Mutating a minibinder against superoxide reductase

The target is superoxide reductase from Oscillospiraceae: MNSSKIKFYQCKGKSNLVYLQMHPGSVQNECENALEEAPSNAKGSAERHLPVITVTGNTAKVHISVQDHPMVDAHYIEWIFLETNHGGKLYWLSPGDKPEAEFCLSKGEKVTGADCFCNLHGLWRKEL

The starting binder has 63 residues: MKIFKIKGKFYLLGIKNEDLDEDYIKRRLSVFDKNGKIIEKIEFKYDKKEKSPKDINAEISKD

Predicted starting complex, target first:
Amino acid sequence: MNSSKIKFYQCKGKSNLVYLQMHPGSVQNECENALEEAPSNAKGSAERHLPVITVTGNTAKVHISVQDHPMVDAHYIEWIFLETNHGGKLYWLSPGDKPEAEFCLSKGEKVTGADCFCNLHGLWRKEL
Amino acid sequence: MKIFKIKGKFYLLGIKNEDLDEDYIKRRLSVFDKNGKIIEKIEFKYDKKEKSPKDINAEISKD
């Protein structure tokens, strides 16, 4: 059972810089305004945003999503983050890429979730 | 592919992606300690035409 969940934050009123907290504790920042937990799963559709995770052998594949998300200059997935019992792995995506990432897993490493960030629709999170 | 490895002593990871113009995306990873001080930072521009650099992903380990 995972009792500690990774939290994402942003400067209040700004969404182009996202902070990830790996350990419980006080959150201090450089924001002009207060730091707030980033909204998740709030804008857009799950069928194009909710990460789909497939684990085969030592490979975790994260695809966005049930239907492919657009990957054009004005509307794309900026990054995918794989959550595991060892920590996490960040993969940048750019316009023109497929909306997916593959990650190698170490011995004993198990996937606990995946996250992605859409430049228009924000943070989307899947917990396993 | 190069992977930026971040181990165990940080509490925040700042992830910034800023579309600068038709040619470039500015990307930044910032690592903060428990007191909100930056321990590590990497910043780069992704060239949309050259599609480079492609290899500045990150792997983060708990404790």

The site centers on two stretches of the target, Asn16 to Met22 and His86 to Trp92, each paired with a binder strand through backbone hydrogen bonds. The target's Trp79, Phe81, Leu90 and Trp92 offer a hydrophobic surface, with Tyr76 and Glu78 at its polar rim. Every structure and effect here comes from computational prediction, and none is measured. Each mutant is made from the parent, the best binder so far.

We begin with glycine 8 to glutamate, leucine 13 to lysine, aspartate 19 to tryptophan and arginine 28 to methionine. Leu13 pairs with the backbone of target Leu20; the others only graze the target. This mutant is predicted to grip far worse than the parent. It has no reliable pose, though a charge near target Leu20 is one plausible problem.

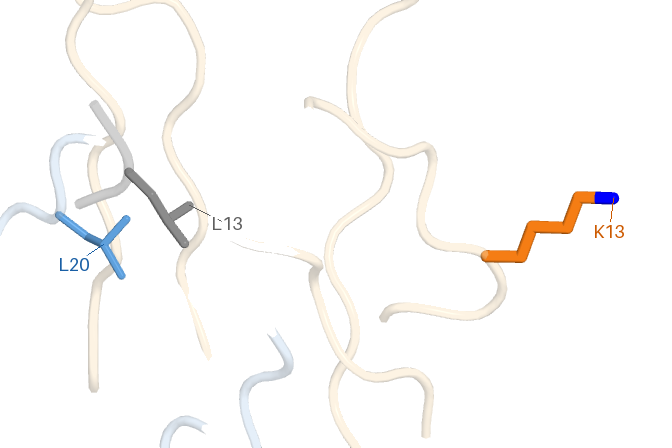
Leucine 13 to lysine, overlaid on the parent's pose by target Leu20, with the old side chain gray, the new orange and the target blue. In every panel, a dashed line is a polar contact in that particular model; the text goes by what most predictions agree on, which may be fewer bonds.

Next come lysine 16 to arginine, arginine 27 to leucine, phenylalanine 32 to glutamine and asparagine 57 to threonine. The old residues rest on target Leu17, Trp92, Tyr19 and Tyr91 respectively, and Arg27 also hydrogen-bonds to target Leu93 and Ser94. Predicted binding is far down on the parent, with no dependable placement. Leucine cannot make arginine's side-chain hydrogen bonds, which may contribute.

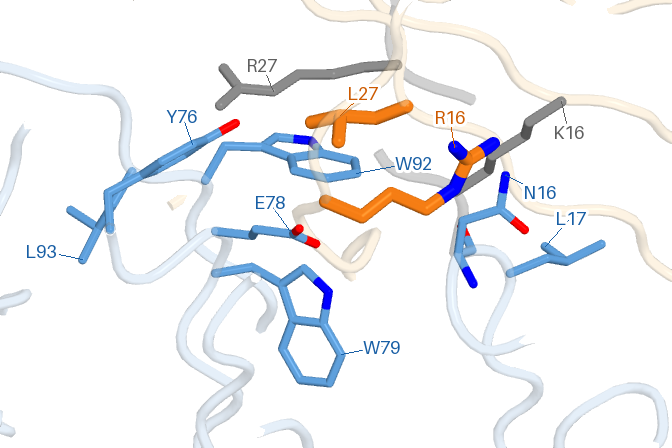
Lysine 16 to arginine and arginine 27 to leucine, overlaid on the parent's pose near target Leu17, Trp92 and Leu93.

The third mutant takes leucine 12 to phenylalanine, leucine 13 and lysine 16 to methionine, and arginine 27 to glutamine. Leu12 lies against target Tyr19, Gln21 and Val27, while the others meet target Leu20, Leu17 and Trp92. Computed affinity moves sharply downward. The pose is too uncertain to say why.

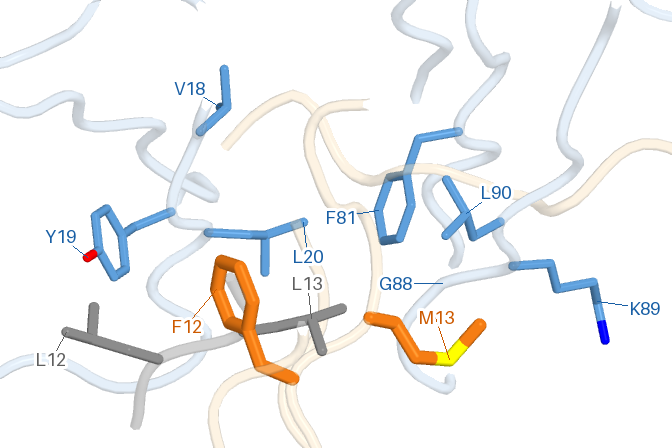
Leucine 12 to phenylalanine and leucine 13 to methionine, overlaid on the parent's pose near target Tyr19 and Leu20.

Now take asparagine 17 to serine, lysine 51 to methionine, isoleucine 60 to leucine and lysine 62 to glutamate. Asn17 hydrogen-bonds to target Asn16 and Tyr76, and Lys51 skims target Pro95. Ile60 and Lys62 both cover target Met22, the isoleucine reaching Phe81 too. The modelled grip is far weaker. Met51 settles on target Pro95 and Glu62 bonds to target His23, but the asparagine's bonds and that packing on Met22 and Phe81 disappear. Either loss could matter.

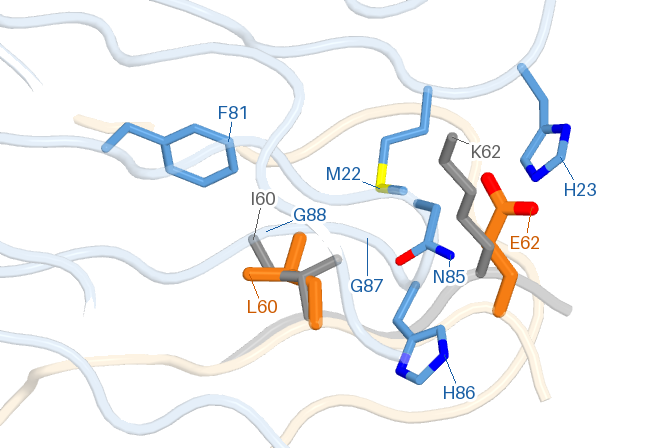
Lysine 62 to glutamate and isoleucine 60 to leucine, with target Met22, His23 and Phe81.

The fifth mutant has tyrosine 11 to alanine and leucine 12 to threonine. Tyr11 leans on target His23 and pairs with Met22, beside Leu12 on target Tyr19, Gln21 and Val27. Predicted binding is up, and this becomes the parent. Ala11 keeps the backbone pairing and Thr12 still touches target Tyr19 and Val27. Elsewhere, binder Phe32 reaches target Gln28 and binder Lys48 forms a salt bridge with target Asp73. Smaller side chains may let the strand seat better, and threonine suits a strand.

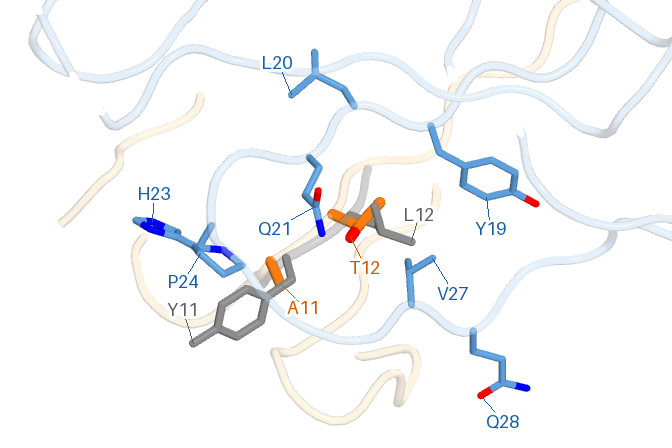
Tyrosine 11 to alanine and leucine 12 to threonine, with target Tyr19, His23 and Val27.

Onto this go lysine 16 to phenylalanine, glutamate 22 to lysine, phenylalanine 44 to tyrosine and alanine 58 to valine. Lys16 touches target Leu17, Glu22 grazes target Asp73, Phe44 lies on target Trp92, and Ala58 pairs with and rests on target Leu90. Computed affinity moves strongly upward, and all four carry forward. Phe16 spans target Asn16 and Leu17, Val58 keeps the alanine's contacts, and Lys22 and Tyr44 hardly engage. Binder Ile15 gains target Leu20, and binder Asn17 a hydrogen bond to target Glu78. Hydrophobic, strand-favoring residues at 16 and 58 are a likely explanation, though neither is tested alone.

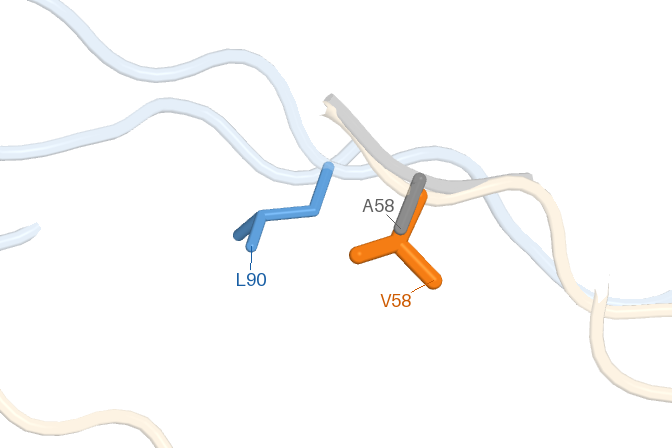
Alanine 58 to valine, with target Leu90.

The next pair is asparagine 17 to serine and phenylalanine 32 to tyrosine. Asn17 now bonds to target Tyr76 and Glu78, and Phe32 sits on target Tyr19 and Gln28. The binder is expected to hold far less well. Tyr32 keeps those neighbors, but Ser17 retains only its backbone bond to target Asn16, so serine is probably too short for the polar rim.

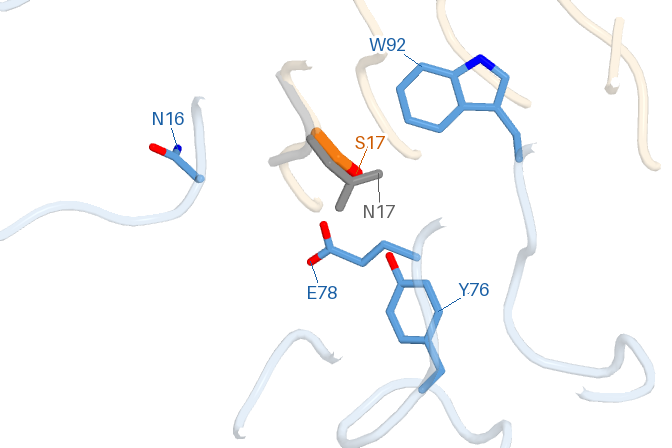
Asparagine 17 to serine, with target Asn16, Tyr76, Glu78 and Trp92.

Another mutant combines aspartate 19 to leucine with lysine 34 to glutamate. Asp19 hydrogen-bonds to target Tyr76, and Lys34 pairs with the backbone of target Ser26. Modelled binding is down against the parent. Glu34 keeps the pairing, but Leu19 shifts to target Asp73 and binder Asn17 loses its bond to target Glu78, suggesting that leucine unsettles the rim.

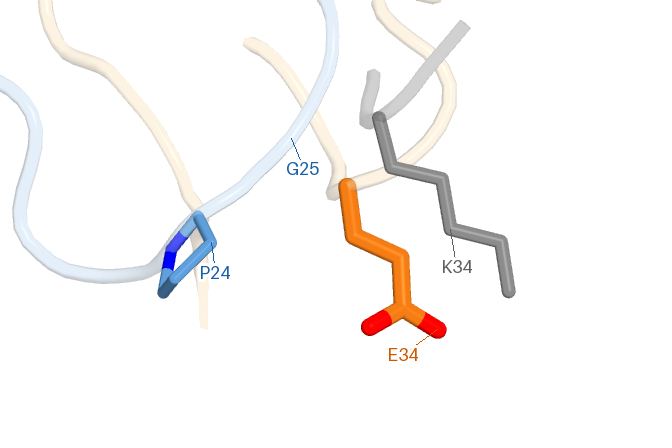
Lysine 34 to glutamate, with target Pro24 and Gly25.

Aspartate 19 to leucine then appears with serine 30 to threonine, at a position that brushes target Glu30. Predicted affinity falls steeply. The same rim bonds go, and Thr30 finds no stable partner. The contacts do not clearly explain the larger drop.

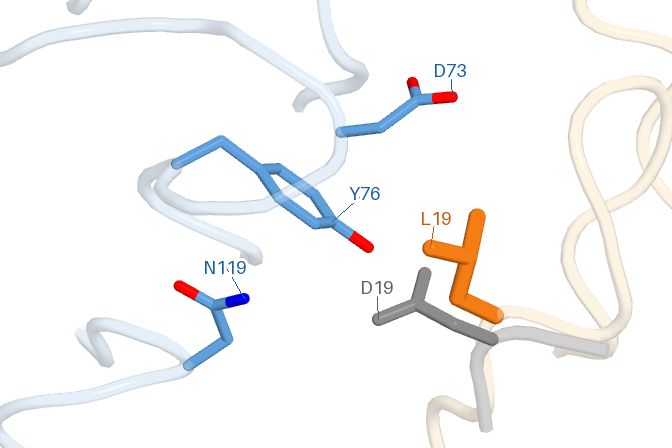
Aspartate 19 to leucine, with target Asp73, Tyr76 and Asn119.

The tenth mutant carries alanine 11 to arginine, glutamate 18 to valine, leucine 29 to phenylalanine and isoleucine 60 to glutamate. Ala11 pairs with target Met22 and His23, Glu18 skims target Asn16, Leu29 meets target Trp92, and Ile60 covers target Met22 and Phe81. The computed grip is far worse, and the pose uncertain. A carboxylate on that last hydrophobic patch is a reasonable suspect.

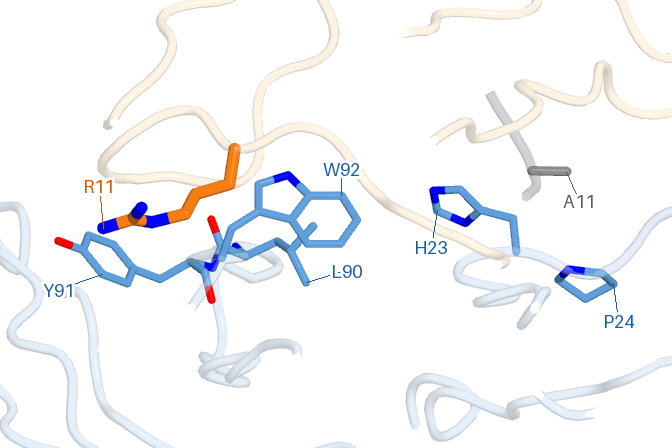
Alanine 11 to arginine, overlaid on the parent's pose near target His23 and Pro24.

Phenylalanine 32 to tyrosine and lysine 34 to glutamate together alter the stretch facing target Tyr19, Gln28 and Ser26. Predicted binding is far below the parent's. Tyr32 packs as before, but Glu34 lets go of the target and binder Ile15 loses target Leu20. Both Tyr32 mutants fare badly, so the hydroxyl may carry a cost that its contacts do not reveal.

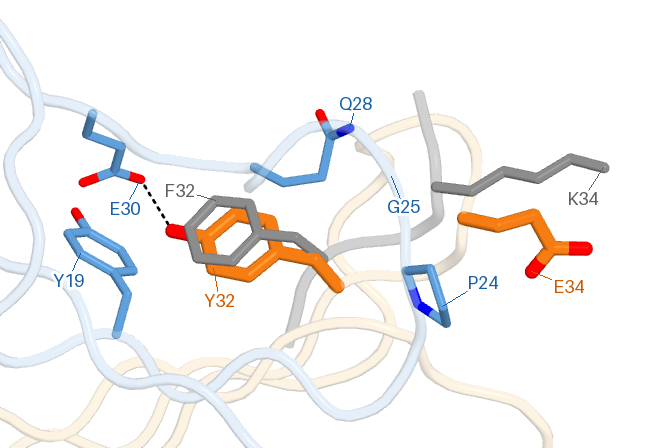
Phenylalanine 32 to tyrosine and lysine 34 to glutamate, with target Tyr19, Pro24 and Gln28.

Next are aspartate 19 to asparagine, leucine 29 to phenylalanine, phenylalanine 32 to glutamine and asparagine 57 to alanine. The old residues lie on target Tyr76, Trp92, Tyr19 and Tyr91 respectively. Modelled affinity moves far downward. Asn19 still bonds to target Tyr76, but Phe29 leaves target Trp92, Gln32 slides toward target Val27 and Gln28, and Ala57 lacks the asparagine's bond to the target's Trp92 backbone. Thinner cover of the target's aromatic rings may be responsible.

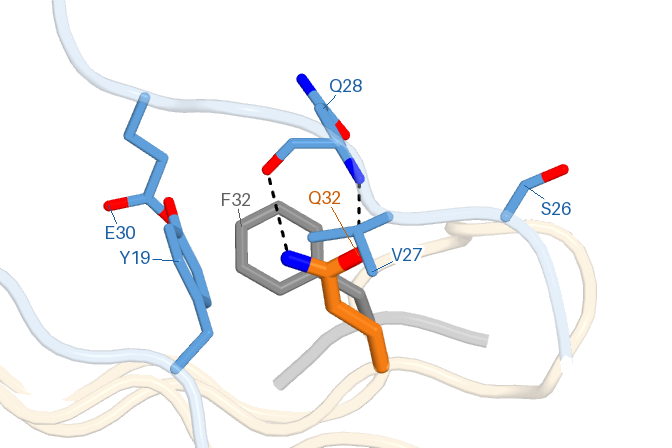
Phenylalanine 32 to glutamine, with target Tyr19, Val27 and Gln28.

Then come leucine 13 and phenylalanine 16 to tryptophan, asparagine 57 to glutamine and valine 58 to methionine. These strand positions meet target Leu20, Leu17, Tyr91 and Leu90 in turn. The predicted hold is much poorer. Trp13 reaches target Phe8, Trp79 and Phe81, but its backbone partner changes from target Leu20 to Val18, and binder Phe10 and Ala11 leave target Met22. The added bulk seems to push the strand out of register.

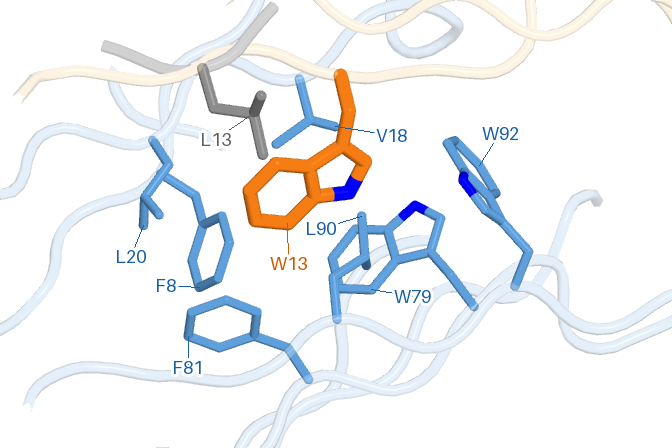
Leucine 13 to tryptophan, with the parent overlaid on the new pose near target Val18, Leu20, Trp79 and Phe81.

The fourteenth mutant has phenylalanine 16 to tyrosine, lysine 22 to leucine, valine 58 to alanine and isoleucine 60 to glutamate. Lys22 is peripheral, while the others rest on target Leu17, Leu90 and the Met22 and Phe81 patch. Computed binding is far down, with no trustworthy pose. Charge at 60 is again suspect, though trimming Val58 may add to it.

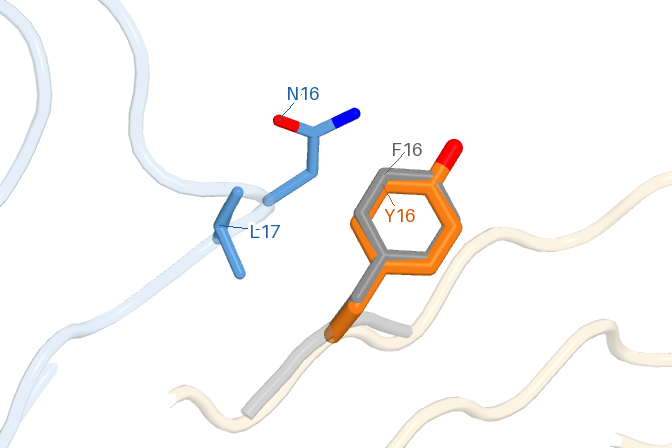
Phenylalanine 16 to tyrosine, with target Asn16 and Leu17.

Now consider phenylalanine 10 to tyrosine, isoleucine 15 to alanine, arginine 27 to glutamine and aspartate 55 to valine. Phe10 touches target Met22, Ile15 nestles among target Leu20, Trp79, Leu90 and Trp92, and the other two also meet that Trp92. Expected affinity drops sharply, and the binder cannot be placed with confidence. Alanine would plausibly leave a cavity at the hydrophobic center.

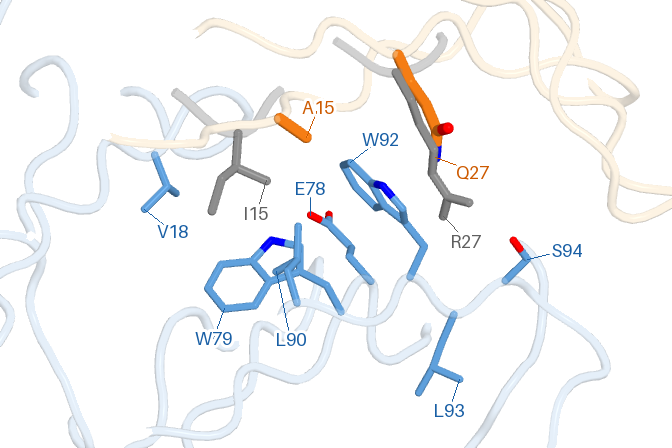
Isoleucine 15 to alanine and arginine 27 to glutamine, overlaid on the parent's pose near target Trp79, Leu90 and Trp92.

Leucine 13 to lysine returns with asparagine 35 to lysine. Leu13 pairs with target Leu20, and Asn35 only grazes target Ser26. This binder is predicted to grip far worse, again without a settled pose. Since Asn35 does so little and the earlier Lys13 mutant behaves alike, charge at 13 is the likelier cause.

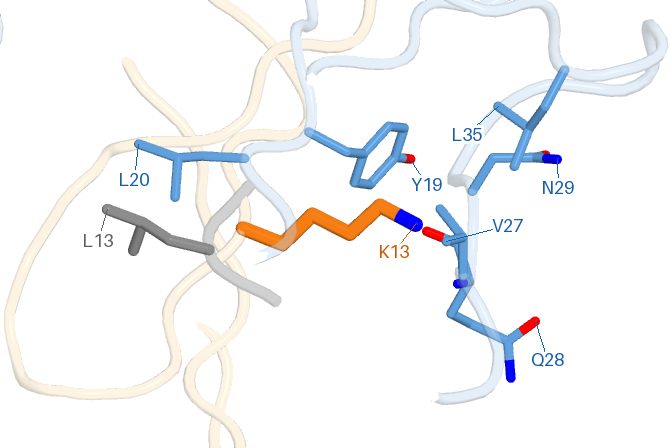
Leucine 13 to lysine, overlaid on the parent's pose near target Tyr19, Leu20 and Val27.

The best design is the sixth mutant, carrying Ala11, Thr12, Phe16, Lys22, Tyr44 and Val58, and predicted to bind far better than the start through a confidently modelled interface: MKIFKIKGKFATLGIFNEDLDKDYIKRRLSVFDKNGKIIEKIEYKYDKKEKSPKDINVEISKD

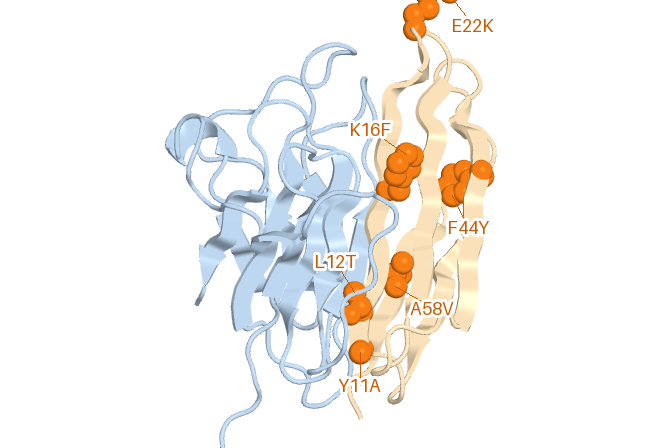
The final complex, with the target pale blue, the binder pale orange and the side chains that differ from the start as orange spheres.

The predictions favor a binder that pairs backbones with both target stretches, using modest side chains at 11 and 12 and hydrophobic ones at 13, 15, 16, 58 and 60. They also favor keeping binder Arg27 and Leu29 on target Trp92, Phe32 on target Tyr19, Asn57 on target Tyr91, and the hydrogen-bonding Asn17 and Asp19 at the target's Tyr76 and Glu78 rim. They argue against charge at 13 or 60, great bulk at 13, shortening 15 or 17, leucine at 19 and tyrosine at 32. Because the mutations always come in groups, each of these preferences remains an inference.